# Tuning a minibinder against UPF0235 protein COY07_02810

Target, UPF0235 protein COY07_02810 from candidate phyla bacteria (possibly just one domain): MNTKIVQLIEDLKAKSPLYIRVKVLPKSPKNEVVEVMEDGTYKIRIAAPAEGGKANAELIKFLKKALGANKITILSGKADRLKLIKVT

Starting binder, 90 residues: SILDELRDFLKENGLSDSVLKEIQIMVERGGGGPPKSLEELIEKSNIQFIAVLMKSPDSKIVTIVVENKKGKHKTFKVDKEEFKKYVENQ

Here is the predicted structure of the unmutated complex.
Amino acid sequence: MNTKIVQLIEDLKAKSPLYIRVKVLPKSPKNEVVEVMEDGTYKIRIAAPAEGGKANAELIKFLKKALGANKITILSGKADRLKLIKVT
Amino acid sequence: SILDELRDFLKENGLSDSVLKEIQIMVERGGGGPPKSLEELIEKSNIQFIAVLMKSPDSKIVTIVVENKKGKHKTFKVDKEEFKKYVENQ
């Protein structure tokens, strides 16, 4: 289990809703959290193309399963690689 | 105007004009979440969260996202310099 994912799971348990900034790298061979950037943004590889909302759907699916979340909402940046995500 | 809508939404949810100066600080940092002082004001208000998104520090456009505690959120895409002038005139 990715150390950065474990921290997010613990953060979600301590405080809900949780808001995270995500930078998506689409067209990747697998879904994974690559790093936490200096400004706190989670860089995430997504195994889906960017077009047609496919990367967004895969991101939501990935985060929901990885975090054990009830709901993942993209509050801003649906058409951008930089997104604001609400986790509940 | 869009900036008046932002101000009105904040005011409707219990945050005064001084919050705009805090949001401008977030813009000057290149985006992110609220500083500690603003978090304390947000806690006492009907606002759940405020964020500033910028593609880069020298972006001309800033995106301000505000969500209230009832889950209503609004997104304001504004010119960085126009926002700065608006805040200075408050």

The site lies mainly on the target's strands, which present hydrophobic Leu75, Leu82 and Leu84, aromatic Tyr19, and basic Arg21 and Lys86. In the starting design, binder Gln48 and Phe49 rest on target Tyr19, while binder Phe49, Ala51 and Val65 gather around target Leu84. Binder Leu53 lies against target Arg21, binder His73 against target Leu75, and binder Glu67 reaches target Tyr19 and Lys86.

All structures and effects on binding here are computed, not measured, and reflect how a structure prediction model judges the interface. Each variant is built on the best design so far, the incumbent, and compared with it. Mutation names always refer to the binder.

## The Tyr19, Leu75 and Lys86 patch

The predicted affinity conferred by p.Glu67Leu trails that of the incumbent. Binder Glu67, on the second strand, hydrogen-bonds to target Tyr19, forms a salt bridge with target Lys86 and packs against both. Leucine can make neither polar interaction, which probably explains the loss, although the variant yields no reliable pose to inspect.

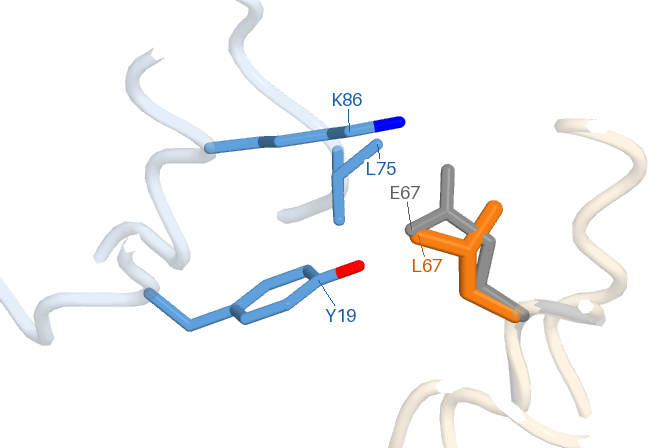
Here p.Glu67Leu is overlaid on the earlier pose near target Tyr19, Leu75 and Lys86, with the old side chain gray, the new one orange and target residues blue. Throughout, dashed lines are the polar contacts of just the one model drawn; the discussion ignores those that don't recur across predictions.

For p.Ser1Asn, p.Met54Leu and p.His73Ser together, the model expects binding to fall. Binder Ser1 has no stable contact, loop residue Met54 only grazes target Leu82, and His73 on the third strand covers target Leu75. Swapping that ring for a small serine may expose the leucine, but with several mutations and an uncertain pose, this is only a guess.

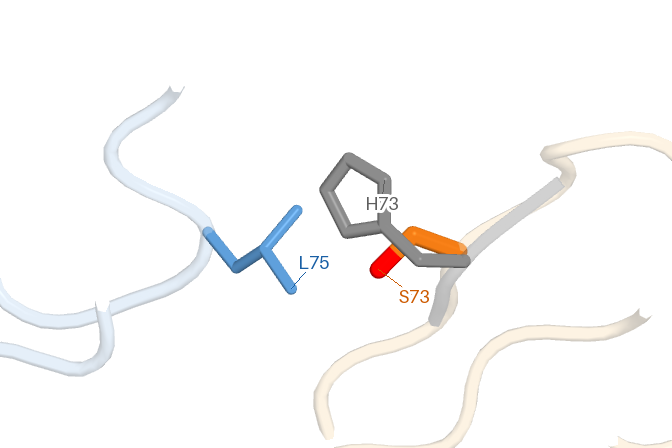
The p.His73Ser mutation is superimposed on the earlier pose beside target Leu75.

## Around Arg21, Lys86 and Tyr19

The flag on p.Gly32Val with p.Ala51Asp is a predicted affinity gain. On the binder's first strand, Ala51 packs against target Leu84, whereas the new Asp51 forms a salt bridge with target Arg21. Binder loop position 32 just brushes that arginine as either glycine or valine, but the neighboring Gly31 backbone now hydrogen-bonds to it. Giving the arginine a charged partner is the likeliest benefit, though valine could help by restricting the loop. Both mutations enter the incumbent.

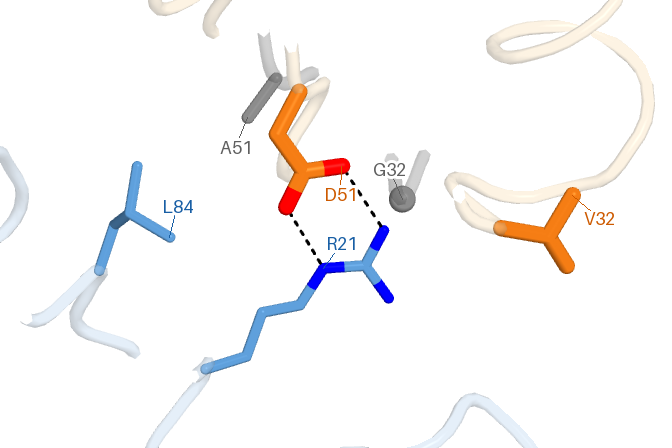
The p.Ala51Asp and p.Gly32Val mutations are shown with target Arg21 and Leu84.

The p.Gly71Leu variant is predicted to lose affinity. Position 71, on the binder's third strand, makes only glancing contact with target Lys86 before and after, and binder Gln48 even picks up a hydrogen bond to target Tyr19. The contacts don't explain the drop, though a greasy side chain has little to offer a lysine's charge.

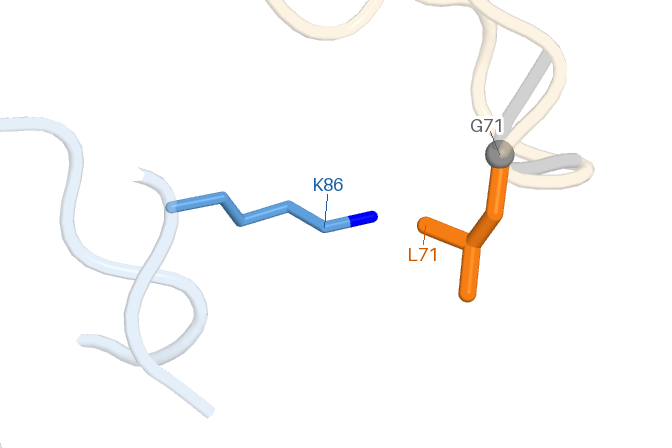
The p.Gly71Leu mutation is shown beside target Lys86.

The binder with p.Glu39Arg, p.Gln48Glu and p.Asp51Glu comes out as a far weaker predicted hit than the incumbent. Binder Glu39 sits in a helix with no steady target contact, Gln48 lies on target Tyr19, and Asp51 pairs with target Arg21. No trustworthy pose emerges. Glu51 keeps the charge but may be too long for the pairing, and the other charge changes could also matter.

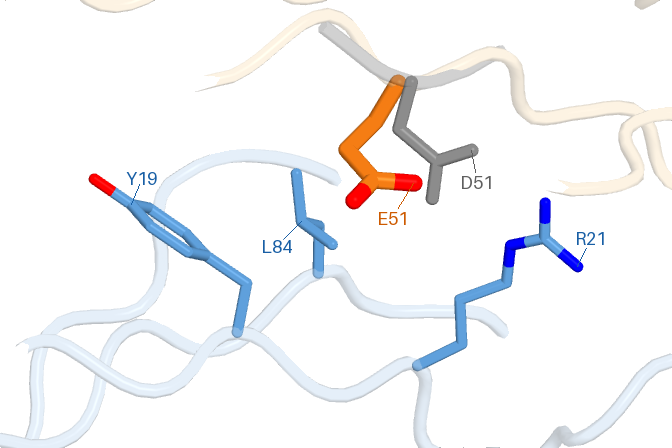
The p.Asp51Glu mutation is placed on the earlier pose among target Tyr19, Arg21 and Leu84.

With p.Gln48Ala, modelled affinity falls short of the incumbent's. Glutamine on the binder's first strand packs against target Tyr19, while alanine hardly reaches it. This mutation comes alone, so it suggests that the position needs enough length to cover the ring.

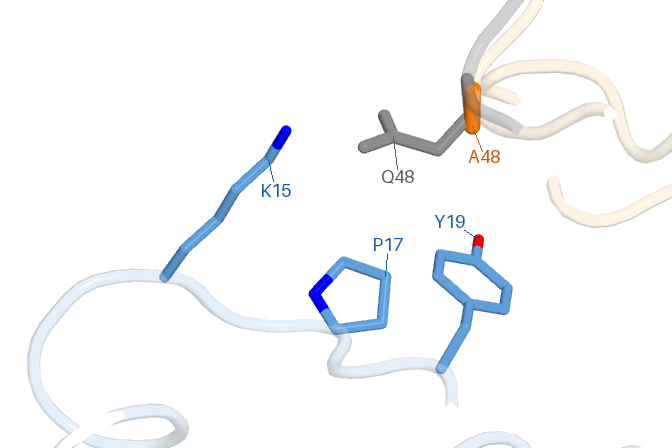
The p.Gln48Ala mutation is shown with target Lys15, Pro17 and Tyr19.

For the combination of p.Gly31Ala, p.Glu67Trp and p.Gly71Thr, the model expects binding to fall sharply. In the incumbent, the Gly31 backbone bonds to target Arg21, Glu67 engages target Tyr19 and Lys86, and Gly71 skims that lysine. The variant cannot be placed with confidence. Replacing the acid with a bulky indole is a plausible cause, but either glycine substitution could contribute.

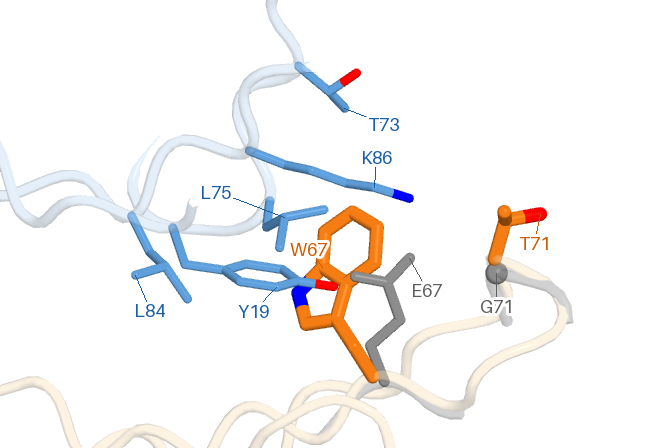
The p.Glu67Trp and p.Gly71Thr mutations are overlaid on the earlier pose near target Tyr19, Thr73, Leu75, Leu84 and Lys86.

Pairing p.Leu53Tyr with p.Glu67Phe raises a flag for a large predicted affinity loss. Binder Leu53, on the first strand, packs against target Arg21, and tyrosine may be too large there. Phenylalanine at 67 cannot reproduce glutamate's hydrogen bond to target Tyr19 or its salt bridge with Lys86. The pose is again unresolved, and the two effects cannot be separated.

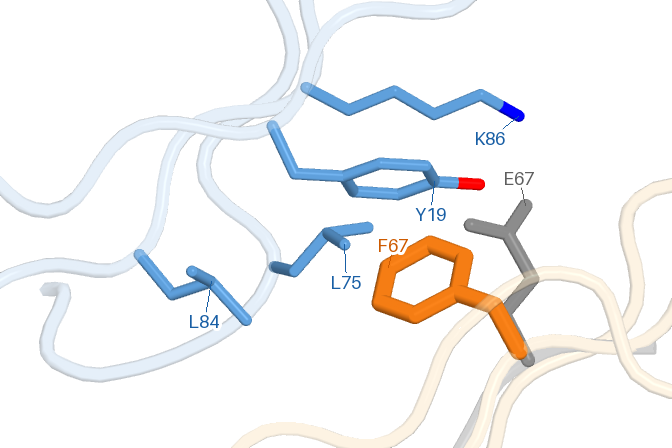
The p.Glu67Phe mutation is set into the earlier pose with target Tyr19, Leu75, Leu84 and Lys86.

## Across the strand face, from Tyr19 to Leu84

The variant carrying p.Phe49Val, p.Leu53Val and p.Met54Gln loses affinity in the prediction. Binder Phe49 spans target Tyr19 and Leu84, Leu53 meets target Arg21, and Met54 lightly touches target Leu82. Shrinking both strand residues to valine could leave gaps in the packing, but there is no dependable pose to confirm that.

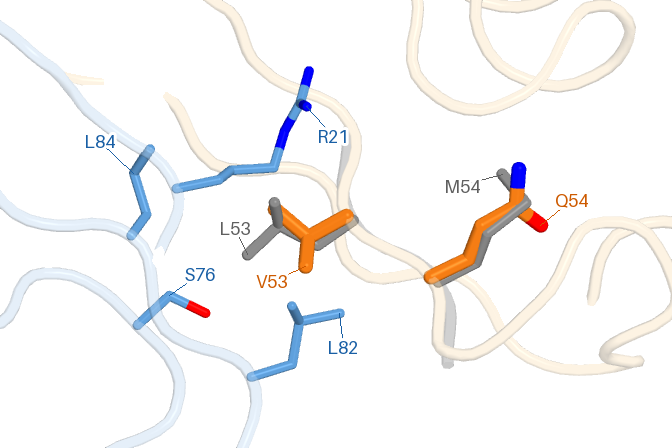
The p.Leu53Val and p.Met54Gln mutations are shown with target Arg21, Ser76, Leu82 and Leu84.

The binder with p.Glu67Asp is a much stronger predicted hit than the incumbent. Aspartate keeps the hydrogen bond to target Tyr19, the salt bridge with Lys86 and the packing on both, and adds contact with target Leu75. Nearby, binder Val65 now packs on that leucine, binder His73 hydrogen-bonds to its backbone, and binder Thr75 meets target Ser76. The same charge on a side chain one methylene shorter seems to let the surfaces settle closer together. This mutation is carried forward.

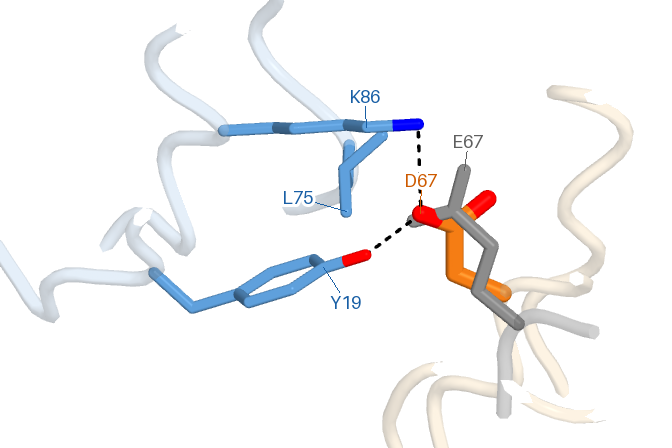
The p.Glu67Asp mutation is shown with target Tyr19, Leu75 and Lys86.

The computed affinity conferred by p.Gln48Met plus p.Asp51Met is below the incumbent's. Binder Met48 packs on target Pro17 and Tyr19, just as glutamine does by this stage. Met51 touches target Arg21 and Leu84 but gives up the salt bridge. The binder's Gly31 and Val52 backbone hydrogen bonds to Arg21 also disappear, as does its Phe49 contact with Leu84. A new salt bridge from binder Lys55 to target Asp80 apparently cannot compensate, and the disrupted arginine network is the leading suspect.

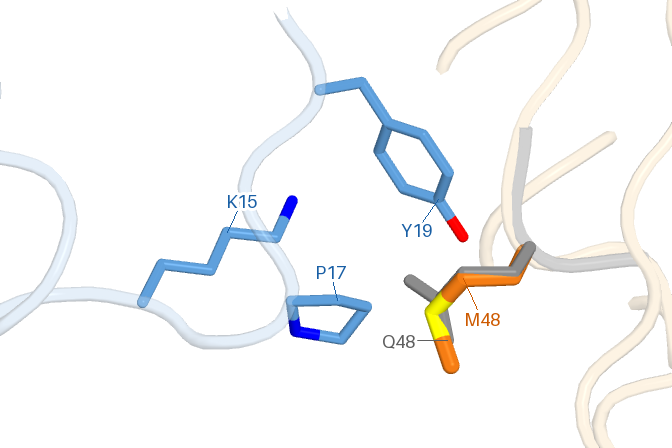
The p.Gln48Met mutation is shown with target Lys15, Pro17 and Tyr19.

For p.Asp67Ile, the model expects a steep fall in binding. Aspartate engages target Tyr19, Leu75 and Lys86, while the isoleucine variant has no convincing pose. As with leucine earlier, hydrophobic packing seems a poor substitute for a carboxylate that serves both a hydroxyl and an amine.

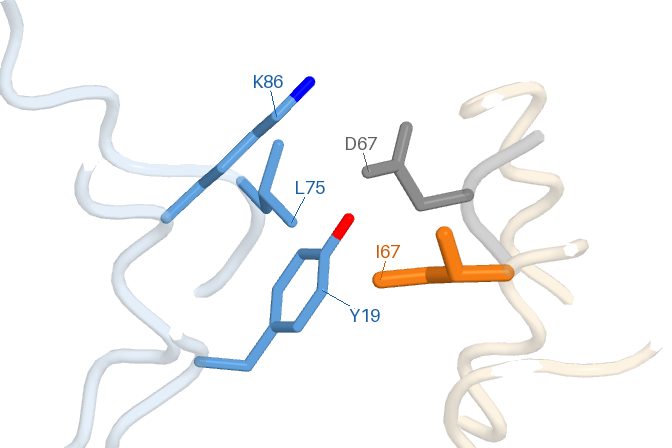
The p.Asp67Ile mutation is shown near target Tyr19, Leu75 and Lys86.

On p.Phe49Leu, the flag is little or no change in predicted affinity. Leucine stays on target Tyr19 but no longer reaches Leu84. Binder Thr75 takes over from His73 in hydrogen-bonding to the target Leu75 backbone and leaves target Ser76. Position 49 therefore seems to need neither an aromatic ring nor the Leu84 contact. The incumbent retains phenylalanine.

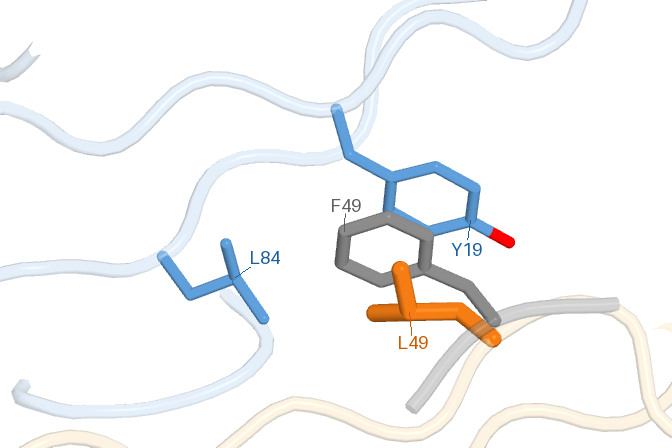
The p.Phe49Leu mutation is shown with target Tyr19 and Leu84.

The p.Gln48Glu variant is expected to keep roughly the same affinity. Glutamate preserves the packing on target Pro17 and Tyr19 and adds a salt bridge with target Lys15. That pair may be too exposed to water to be worth much, so side-chain reach appears to matter more than charge here. The mutation is not adopted.

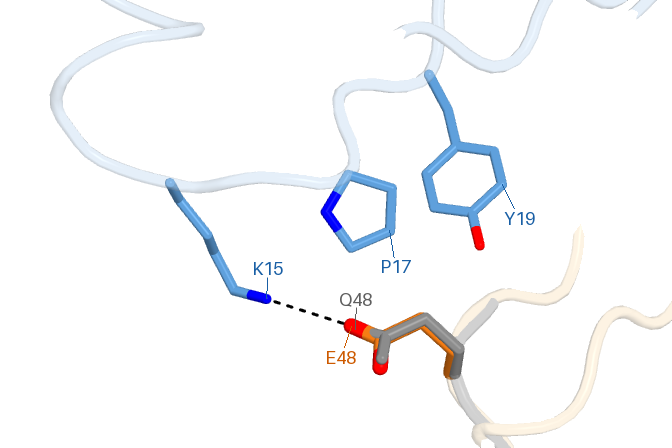
The p.Gln48Glu mutation is shown with target Lys15, Pro17 and Tyr19.

The binder with p.Val52Gln and p.Val65Ile is predicted to be a hit comparable to the incumbent. Binder position 52 bonds to target Arg21 through its backbone, which glutamine does equally well. On the second strand, Ile65 keeps valine's contacts with target Leu75 and Leu84 and extends to Ser76. Binder Val32 gains packing on target Arg21 and Asp39, and binder Leu53 on target Leu82. However, binder Asp67 loses its packing on target Leu75, His73 its hydrogen bond there, and Lys77 its salt bridge with target Asp80. The changes appear to cancel, and the incumbent stays.

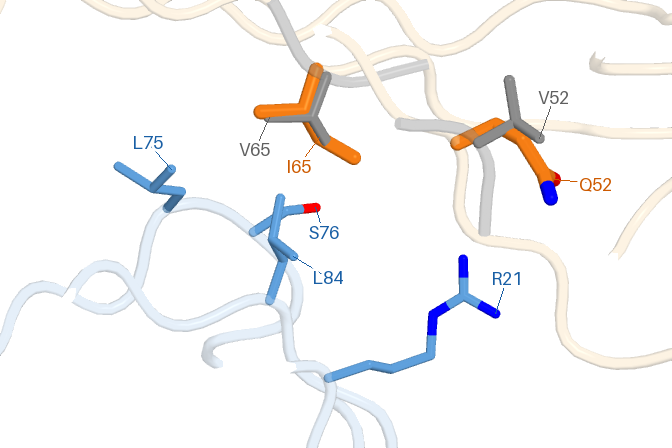
The p.Val65Ile and p.Val52Gln mutations are shown with target Arg21, Leu75, Ser76 and Leu84.

## The lysine side and the Arg21 side

The predicted affinity conferred by p.Phe49His, p.Val52Phe and p.Gly71Asp exceeds that of the incumbent. Binder His49 keeps target Tyr19 but releases Leu84, and Phe52 preserves the backbone bond to target Arg21. Where glycine barely meets target Lys86, binder Asp71 forms salt bridges with both that residue and the target's own Lys71.

Elsewhere, binder Val32, Asp51 and Leu53 gain contacts with target Gly40, Leu84 and Ser76, respectively, while binder Thr75 leaves Ser76 and binder Lys77 loses target Asp80. An acid facing two lysines is an appealing explanation and fits leucine's poorer showing at 71, but no variant isolates it. All three mutations join the incumbent.

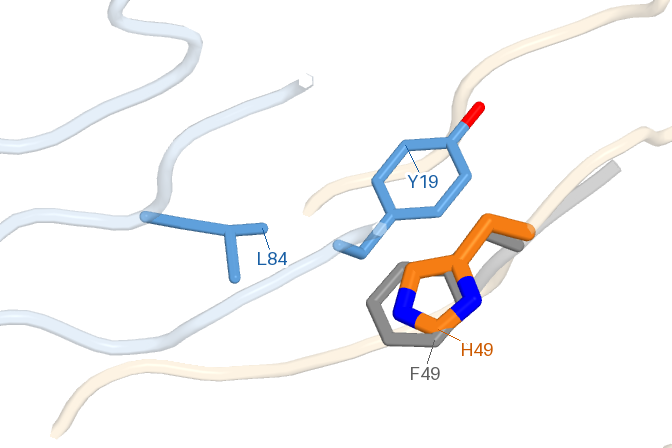
The p.Phe49His mutation is shown with target Tyr19 and Leu84.

For p.Asp67His, the model expects binding to drop heavily. Binder Asp67 bonds to target Tyr19 and pairs with Lys86, whereas the histidine variant gives no settled pose. Histidine can hydrogen-bond, but it is larger and lacks the negative charge, so polarity alone seems insufficient.

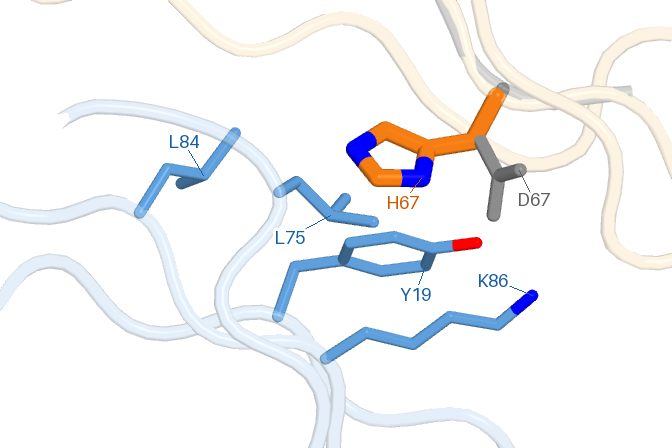
The p.Asp67His mutation is overlaid on the earlier pose near target Tyr19, Leu75, Leu84 and Lys86.

The set of p.Gly31Ile, p.Gln48Glu and p.Leu53Ile is flagged for a major predicted loss of affinity. Binder Ile31 lacks glycine's backbone bond to target Arg21, and neighboring Val32 slips off target Gly40. Binder Leu53 touches target Arg21, Ser76, Leu82, Lys83 and Leu84, but isoleucine keeps only the leucines. Glu48 still packs on target Pro17 and Tyr19 and was neutral alone in an earlier incumbent, so suspicion falls on the isoleucines. Their branching near the backbone may suit the loop, the strand or both poorly.

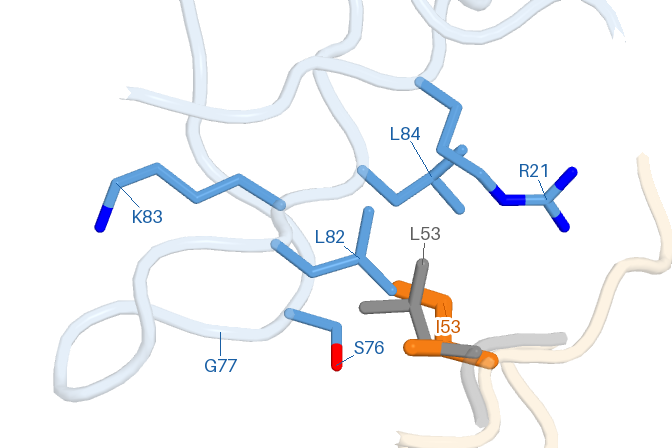
The p.Leu53Ile mutation is shown with target Arg21, Ser76, Gly77, Leu82, Lys83 and Leu84.

## What this target wants

The best design overall carries p.Gly32Val, p.Phe49His, p.Ala51Asp, p.Val52Phe, p.Glu67Asp and p.Gly71Asp. It is predicted to bind far better than the start, with a confidently modelled interface.

Final binder: SILDELRDFLKENGLSDSVLKEIQIMVERGGVGPPKSLEELIEKSNIQHIDFLMKSPDSKIVTIVVDNKKDKHKTFKVDKEEFKKYVENQ

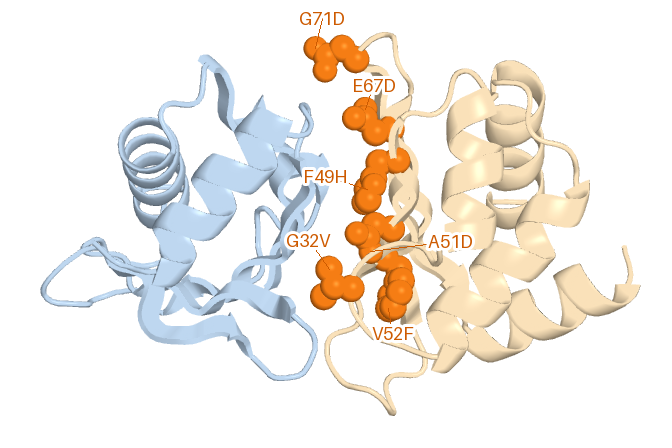
The whole final complex is shown with the target pale blue, the binder pale orange and side chains that differ from the start as orange spheres.

The predictions favor short acidic side chains facing the target's basic residues. The clearest case is binder Asp67, which serves target Tyr19 and Lys86 and outperforms glutamate. Binder Asp51 opposite target Arg21, and Asp71 opposite target Lys71 and Lys86, fit the same pattern, although each arrives with other mutations.

Around these charges, the predictions favor close packing: binder Leu53 across the target's Arg21 and Leu82 to Leu84 patch, valine or isoleucine at 65 over target Leu75 and Leu84, and His73 on target Leu75. Binder position 48 wants the reach of glutamine or glutamate over target Pro17 and Tyr19, while 49 accepts phenylalanine, leucine or histidine against that tyrosine. Binder Gly31 and position 52 hold target Arg21 through their backbones, and 52 tolerates varied side chains. In the final design, the binder's Val32 backbone also bonds to that of target Asp39.

The main things the predictions advise against are hydrophobic or aromatic residues at binder position 67, alanine at 48 and leucine at 71. Replacing Gly31, Asp51 or Leu53 also looks risky, though that evidence comes only from combined mutations.